Q: Which surface of the target does the binder cover?

A: The target is the protein component of ribonuclease P from Chitinophagaceae. The helical binder covers one of its helices, the adjoining strands and several loops, a surface where hydrophobic patches lie among charged side chains. Every structure and effect described here comes from computation rather than measurement.

Q: The target sequence is MAKQFTLNKTERLKRRKIIEQLFSEGRAVTAFPIRVQYKMVDQLAVPLQAGFSVSSRNFKRAVDRNRIKRLIREAYRLQKLPLEQALQTKEQQLALFLIYTGKELPAYALVKEKVEVVLKKLLQTVNGVK

The starting binder is DKRLRRRIARDFIRAYIYVLGQVEPEEEETEKTRRLERLFEELRRIYMGFYKGGDDPREVYRRMREVIKEMQ

Predicted complex (target, then binder):
């Protein structure tokens, strides 16, 4: 139970080459203020890896950026399981980069709602439903 | 060289995320947002010449820095 909601180091997207592929060849889904760059890959030891970012121009203080990243990471951690399971069943691997694009500090409720929307869109893509 | 290639990719990704933070969906277009979008499309074209086209990394980086300066 608790293990399926973890977000450990093997689930964090940190490899530079994969991140480059996301921004060079990847696709995106959006539920403002959350945007997700994504790409199916074949280099991961796990079904799903995710990275998190906030525009430094909109938030000059590192404490604000880190707070937003924590909110997105927490919302993602709690809601990723259906997508992980679908990827595992299909023997596919997905890399994500979740980006906060809003100009204001968000409430967690908003982040949770919009992360849910983008993950649902990704699940539909993995399942082949439009 | 590997250092330059990494810097090209890093600067492109930073500029990409920068632009995403400046233009909200459904925001009405302004002169500033139209200019920023045009500059980003130019930046993307230059980068893709490097990424897919094999253009010279030194020339690509020089041109990218010019566009990035105009975006700021």
């Amino acid at each position: 139970m608790a293990k399926q909601f973890t977000l450990n180091k093997t689930e964090r997207l940190k490899r530079r080459k994969i991140i480059e592929q996301l921004f060079s060849e990847g696709r995106a889904v959006t539920a403002f203020p959350i945007r997700v760059q994504y790409k199916m890959v074949d280099q991961l030891a796990v079904p799903l890896q995710a990275g998190f970012s906030v525009s430094s121009r909109n938030f000059k203080r590192a404490v604000d950026r880190n707070r937003i990243k924590r909110l997105i990471r927490e919302a993602y951690r709690l809601q990723k399981l259906p997508l992980e399971q679908a990827l595992q069943t299909k023997e596919q691997q997905l890399a994500l980069f979740l980006i906060y694009t809003g100009k204001e500090l968000p409430a967690y409720a908003l982040v949770k709602e919009k992360v849910e929307v983008v993950l649902k869109k990704l699940l539909q893509t993995v399942n082949g439903v439009k | 060289d590997k250092r330059l290639r990494r810097r090209i990719a890093r600067d492109f990704i930073r500029a990409y995320i920068y632009v995403l933070g400046q233009v909200e969906p459904e925001e009405e277009e302004t002169e500033k947002t139209r200019r920023l979008e045009r500059l980003f499309e130019e930046l993307r074209r230059i980068y893709m010449g490097f990424y897919k086209g094999g253009d010279d990394p030194r020339e690509v980086y020089r041109r990218m820095r010019e566009v990035i300066k105009e975006m700021q």

How is the binder placed?

A: Its first helix runs from target R16 across F23 and I99 to the loops bearing F32 and K103. Its second meets target S24 and E25. Every swap is in the binder, and each variant is built on and compared with the running best.

Q: What do I13K, Y16F and I17L do?

A: Together they are predicted to be strongly deleterious, leaving no reliable binding arrangement. Binder I13, Y16 and I17 originally surround target F23. Lysine brings charge into that greasy cluster, and phenylalanine lacks the hydroxyl that bonds to target R35 and Q37. Either could matter.

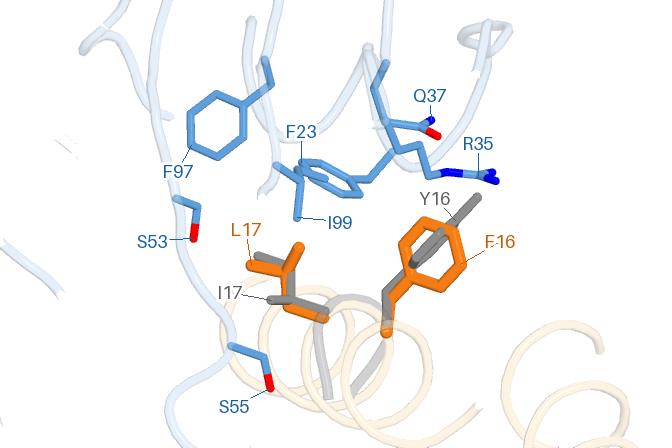
I17L and Y16F, overlaid on the earlier pose near target F23, R35, Q37 and I99, with old side chains gray, new ones orange and target residues blue. Dashes in these pictures mark polar contacts in a single prediction; some don't hold up in repeat predictions, and the text doesn't count them.

Q: And K2E, R5K, F12Y and F50Y?

A: This set is predicted to be beneficial and becomes the running best. Position 12 only grazes target F23, and the others make no lasting contact before or after, so their own contacts don't explain the gain. Elsewhere, binder E24 reaches target T101, and binder R44 bonds to the backbone of target S24.

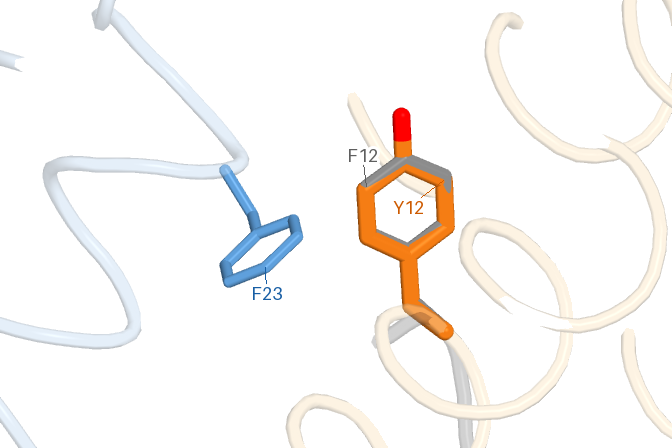
F12Y beside target F23.

Q: What about Y16H, E24D and E26Y?

A: The prediction is strongly deleterious. Binder H16 keeps target F23 but loses tyrosine's hydrogen bonds to R35 and Q37. Binder D24 loses target R35 and T101, while binder Y26 trades a salt bridge with target K103 for contact with F32. The thinner polar network probably accounts for it.

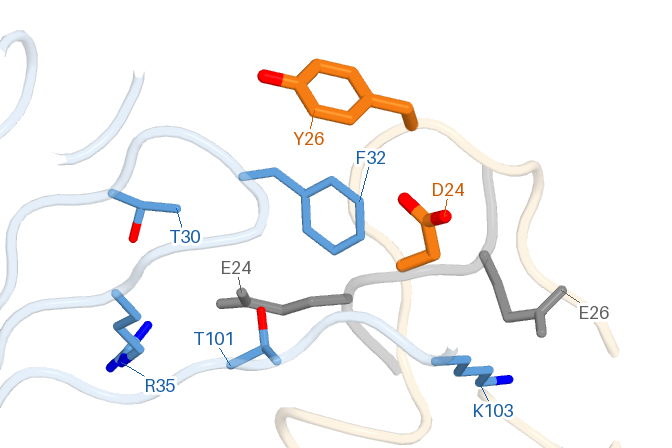
E24D and E26Y near target F32, R35, T101 and K103.

Q: How do R6E, Y51E and Q72S fare?

A: They are predicted to be very deleterious, and the binder finds no dependable placement. Binder Y51 normally rests on target S24 and E25, hydrogen bonding to the latter, so glutamate there may be repelled. That is inference, since binder R6, against target R16, and the peripheral Q72 also change.

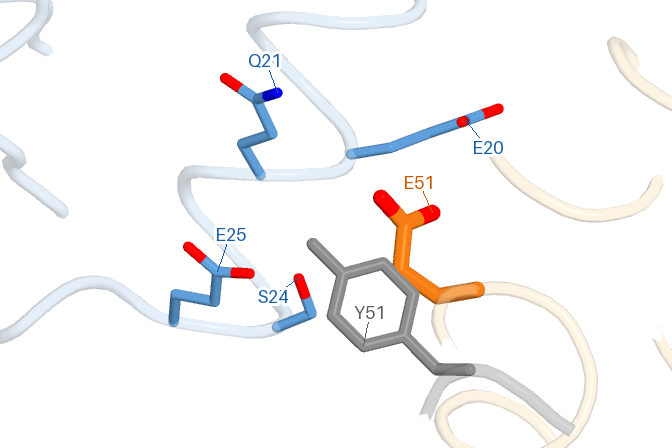
Y51E near target E20, S24 and E25.

Q: What follows from E2M, Y12N and G21D?

A: A strongly deleterious effect is predicted, with no trustworthy complex. Binder G21 bonds through its backbone to target N58, and a charged side chain may fit poorly there. The other two positions have little contact to lose, but cannot be cleared.

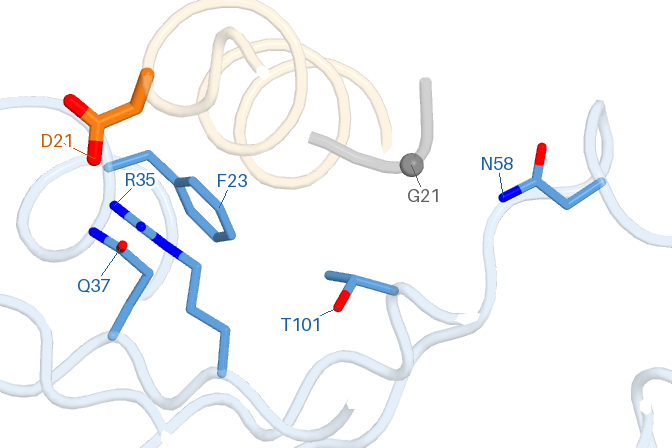
G21D, overlaid on the earlier pose near target R35, N58 and T101.

Q: And Y12S, E24K and Y47Q?

A: These too are predicted to be severely deleterious, leaving the placement uncertain. Lysine puts a positive charge where binder E24 pairs with target R35, a plausible cause. The variant also removes two tyrosines, including binder Y47, which bonds to target S24.

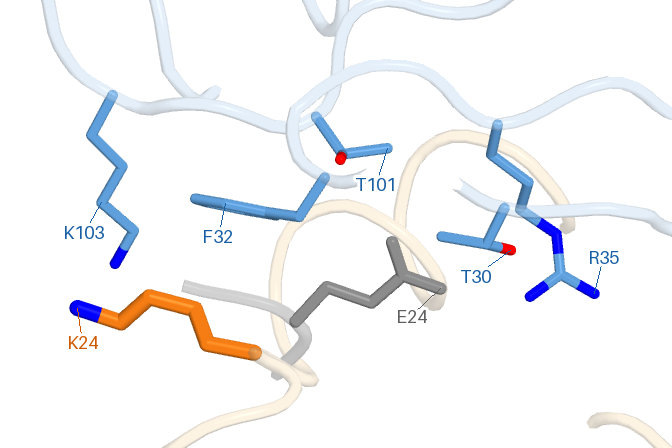
E24K near target F32, R35 and T101.

Q: What happens with I13L, E24D and P25Q?

A: The combination is predicted to be highly deleterious, with no settled binding mode. Leucine alters the shape against target F23, aspartate shortens the reach toward target R35, and glutamine replaces a ring lying on target F32 and K103. Their effects cannot be separated.

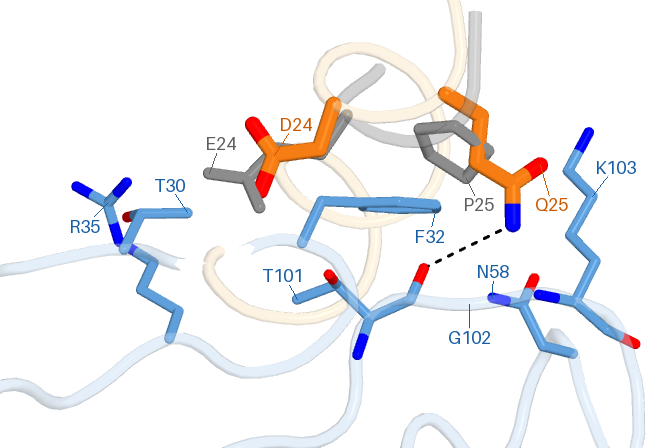
P25Q and E24D near target F32, R35 and K103.

Q: How about E2D, Y18Q, Y51I and Q72R?

A: Strongly deleterious is the prediction, again without a credible complex. Two aromatic contacts are removed: binder Y18 on target R57, and binder Y51 on target S24 and E25. Isoleucine cannot supply tyrosine's hydrogen bond, which may contribute.

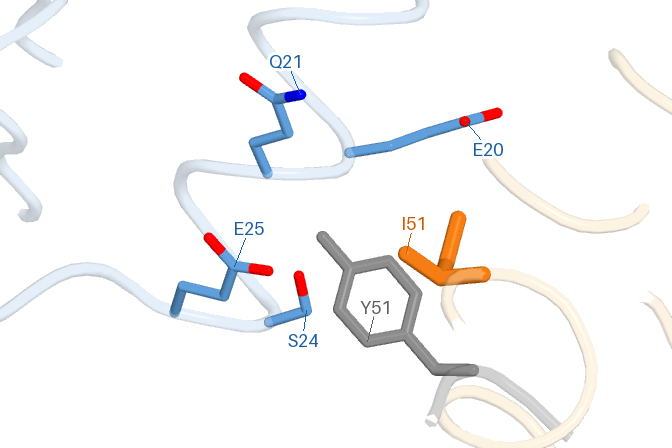
Y51I near target S24 and E25.

Q: What do A9L, G21S and P25N bring?

A: They are predicted to be beneficial and join the running best. Where alanine touches only target E20, binder L9 also covers R16 and I19. Binder S21 hydrogen bonds to target N58 and touches T101. Binder N25 keeps proline's contacts and adds a bond to the target T101 backbone. Fuller packing and added polar pairing probably share the credit.

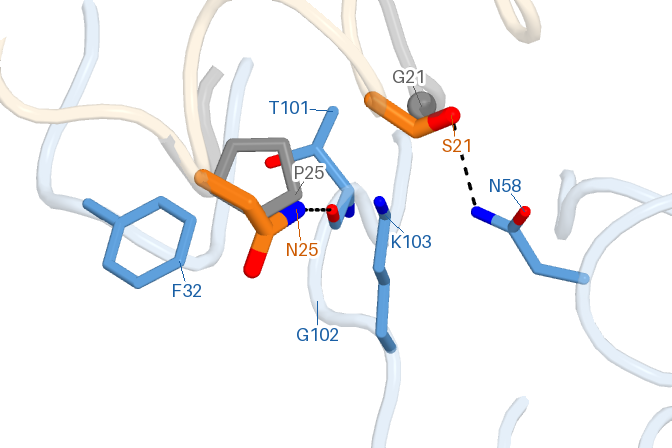
P25N and G21S near target F32, N58, T101 and K103.

Q: And K5E, I17V and K52Y?

A: The set is predicted to be deleterious, although binder E5 turns a like-charge encounter with target R16 into a salt bridge. Binder V17 still meets target S55 and I99, with less bulk, and binder Y52 stays marginal. Binder Y50 loses target R16 and E20, which may offset the new pairing.

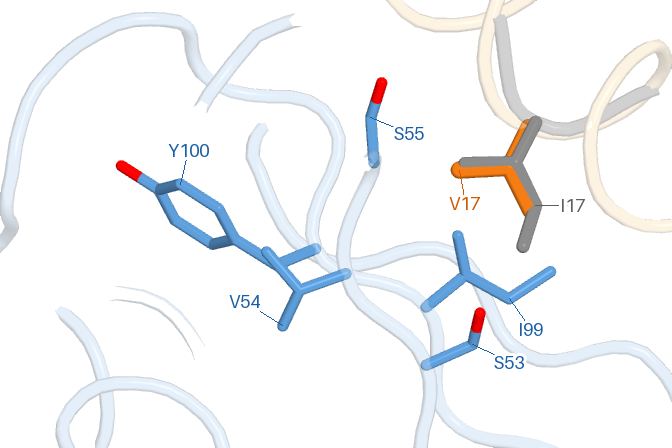
I17V near target S55 and I99.

Q: What of R44Y, M48H and Y51E?

A: Their predicted effect is strongly deleterious, and no reliable arrangement emerges. Binder R44 normally bonds to the backbone of target F23 and S24, while binder M48 only brushes S24. Y51E again places an acid near target E20 and E25, so repulsion is a recurring suspect.

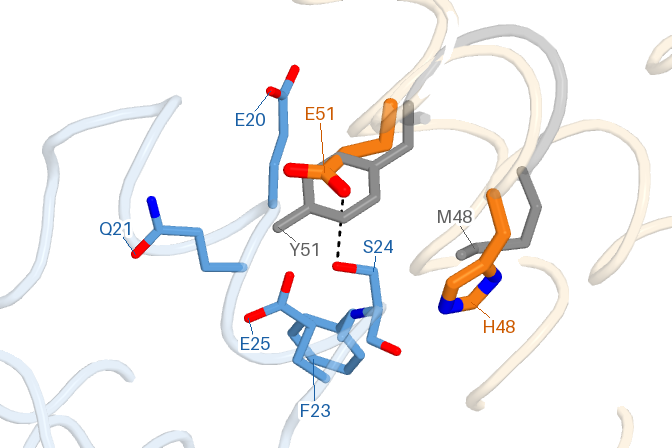
Y51E and M48H near target E20, S24 and E25.

Q: How do R7K, L20I and E27P compare?

A: A beneficial effect is predicted, and all three enter the running best. Binder I20 keeps leucine's contact with target R35 but drops T101, whose backbone gains a bond from binder S21. Positions 7 and 27 stay off the target, so the contacts explain little.

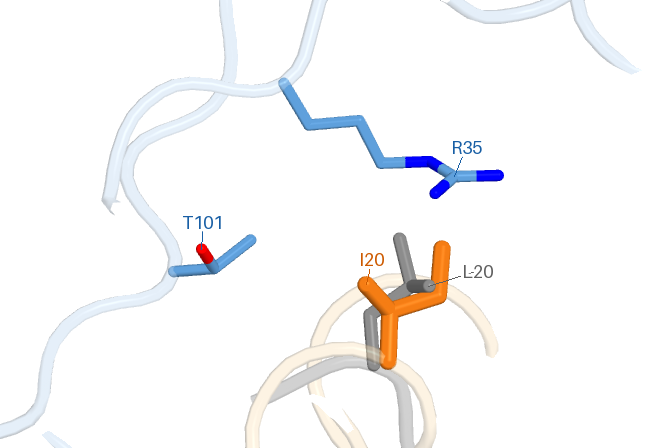
L20I beside target R35 and T101.

Q: And Y47E, M71K and Q72E?

A: This variant is predicted to be very deleterious, with no convincing placement. Glutamate replaces the ring of binder Y47, which bonds to target S24, and may be unwelcome by that acidic helix. Binder M71 and Q72 merely skim target R57, though changing them could disturb the fold.

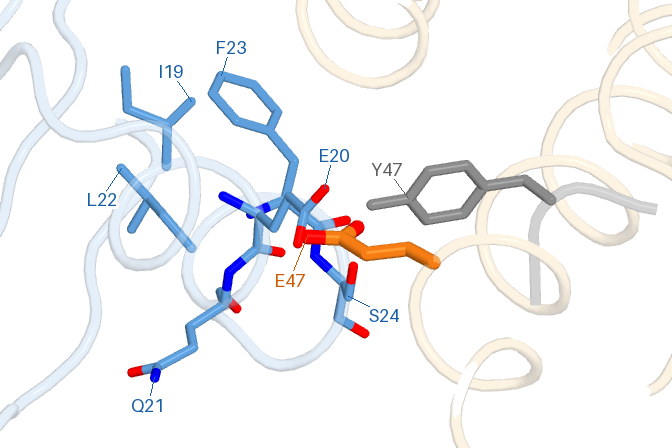
Y47E, overlaid on the earlier pose near target E20, F23 and S24.

Q: What comes of R6P, L9T, R14M and N25D?

A: They are predicted to be strongly deleterious. Binder T9 gains a bond to target E20 but loses I19. Binder D25 pairs with target K103 but gives up F32 and T101, and binder M14 adds only glancing contact. Binder P6 still touches target R16, yet may distort its helix, and binder E2 loses its salt bridge to that arginine.

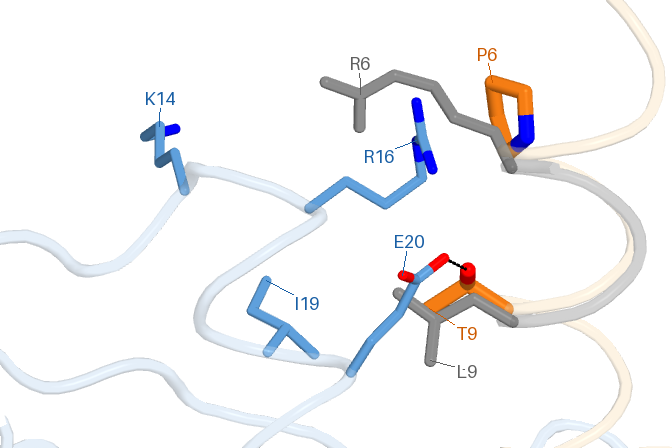
L9T and R6P near target R16, I19 and E20.

Q: What about L9I, Y12H, Q22M and E24D?

A: The outcome is predicted to be heavily deleterious. Binder I9 loses target I19, binder H12 loosens on target F23, and binder M22 makes no lasting contact. Binder D24 keeps all of glutamate's partners this time, so weaker packing early in the helix seems the likelier cause.

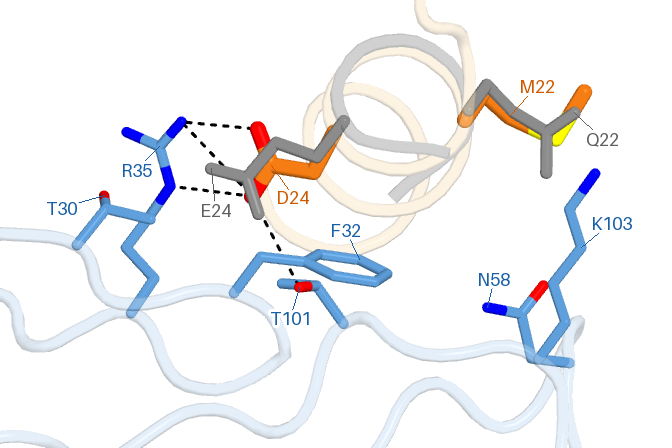
E24D and Q22M near target F32, R35, T101 and K103.

Q: And I8V, I20L and Q22E?

A: These are predicted to be neutral and are not kept. Binder L20 regains target T101, binder E22 forms a salt bridge with target K103, and position 8 stays out of contact. An exposed charge pair may add little over contact with water.

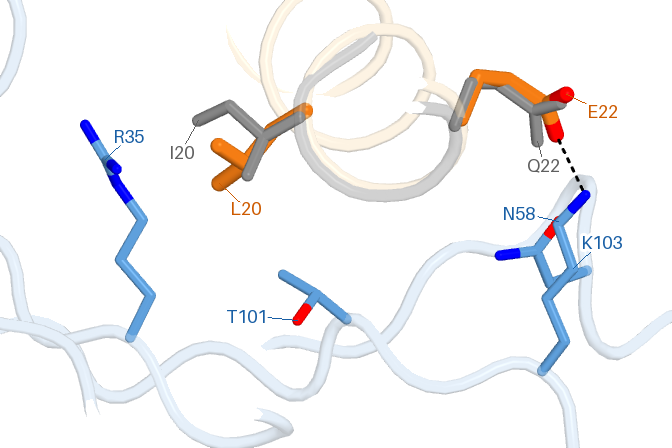
I20L and Q22E near target R35, T101 and K103.

Q: What if I8V and I20L come with Y47F?

A: Neutral is again the prediction, so the running best stands. Binder L20 touches target T101 as before, while binder F47 loses the hydrogen bond to target S24. The hydroxyl appears dispensable when the ring remains.

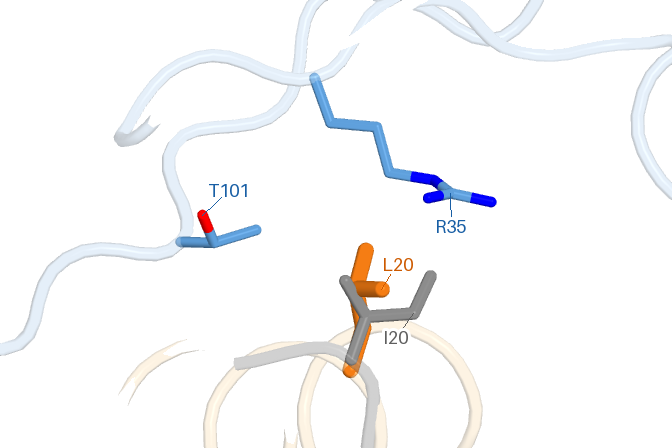
I20L beside target R35 and T101.

Q: And I20L, Q22E and K52R?

A: The trio is predicted to be neutral and is not carried forward. Binder L20 adds target T101, and binder E22 and R52 form salt bridges with target K103 and E25 respectively. Extra pairs at the rim apparently bring no net gain.

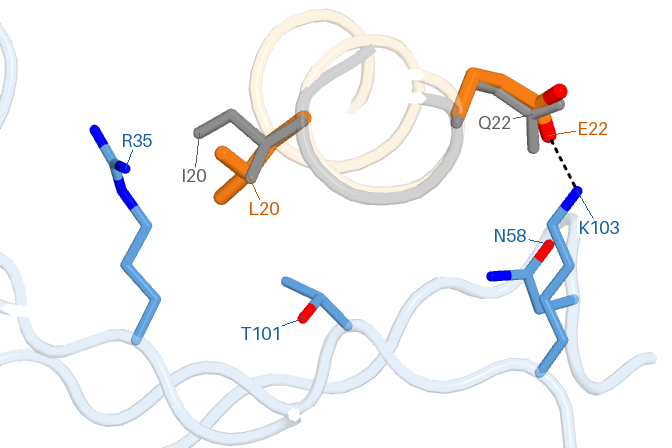
I20L and Q22E near target R35, N58 and K103.

Q: Which design is best overall?

A: The one carrying K2E, R5K, R7K, A9L, F12Y, L20I, G21S, P25N, E27P and F50Y. It is predicted to be far better than the start, with a confidently modelled interface.

Its sequence is DERLKRKILRDYIRAYIYVISQVENEPEETEKTRRLERLFEELRRIYMGYYKGGDDPREVYRRMREVIKEMQ

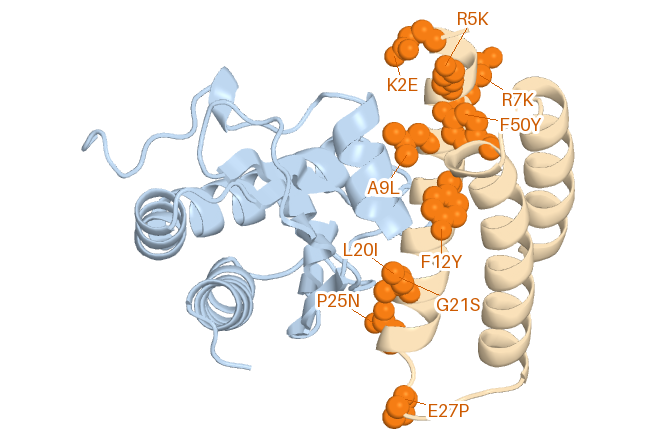
The final complex, with the target pale blue, the binder pale orange and side chains differing from the start as orange spheres.

Q: What does this target want from a binder?

A: The predictions favor a first helix with leucine at 9 against target I19, Y12 and I13 on target F23, I17 on target I99, and Y18 on target R57. Binder Y16 and E24 suit target R35, while small polar residues at 21 and 25 bond to target N58 and T101. On the second helix, they favor R44, an aromatic ring at 47, and tyrosines at 50 and 51 along the target helix.

They disfavor acids at binder 47 and 51, lysine at 13 or 24, and trading packed side chains for peripheral salt bridges. Because the swaps come in groups, each single-position preference remains an inference.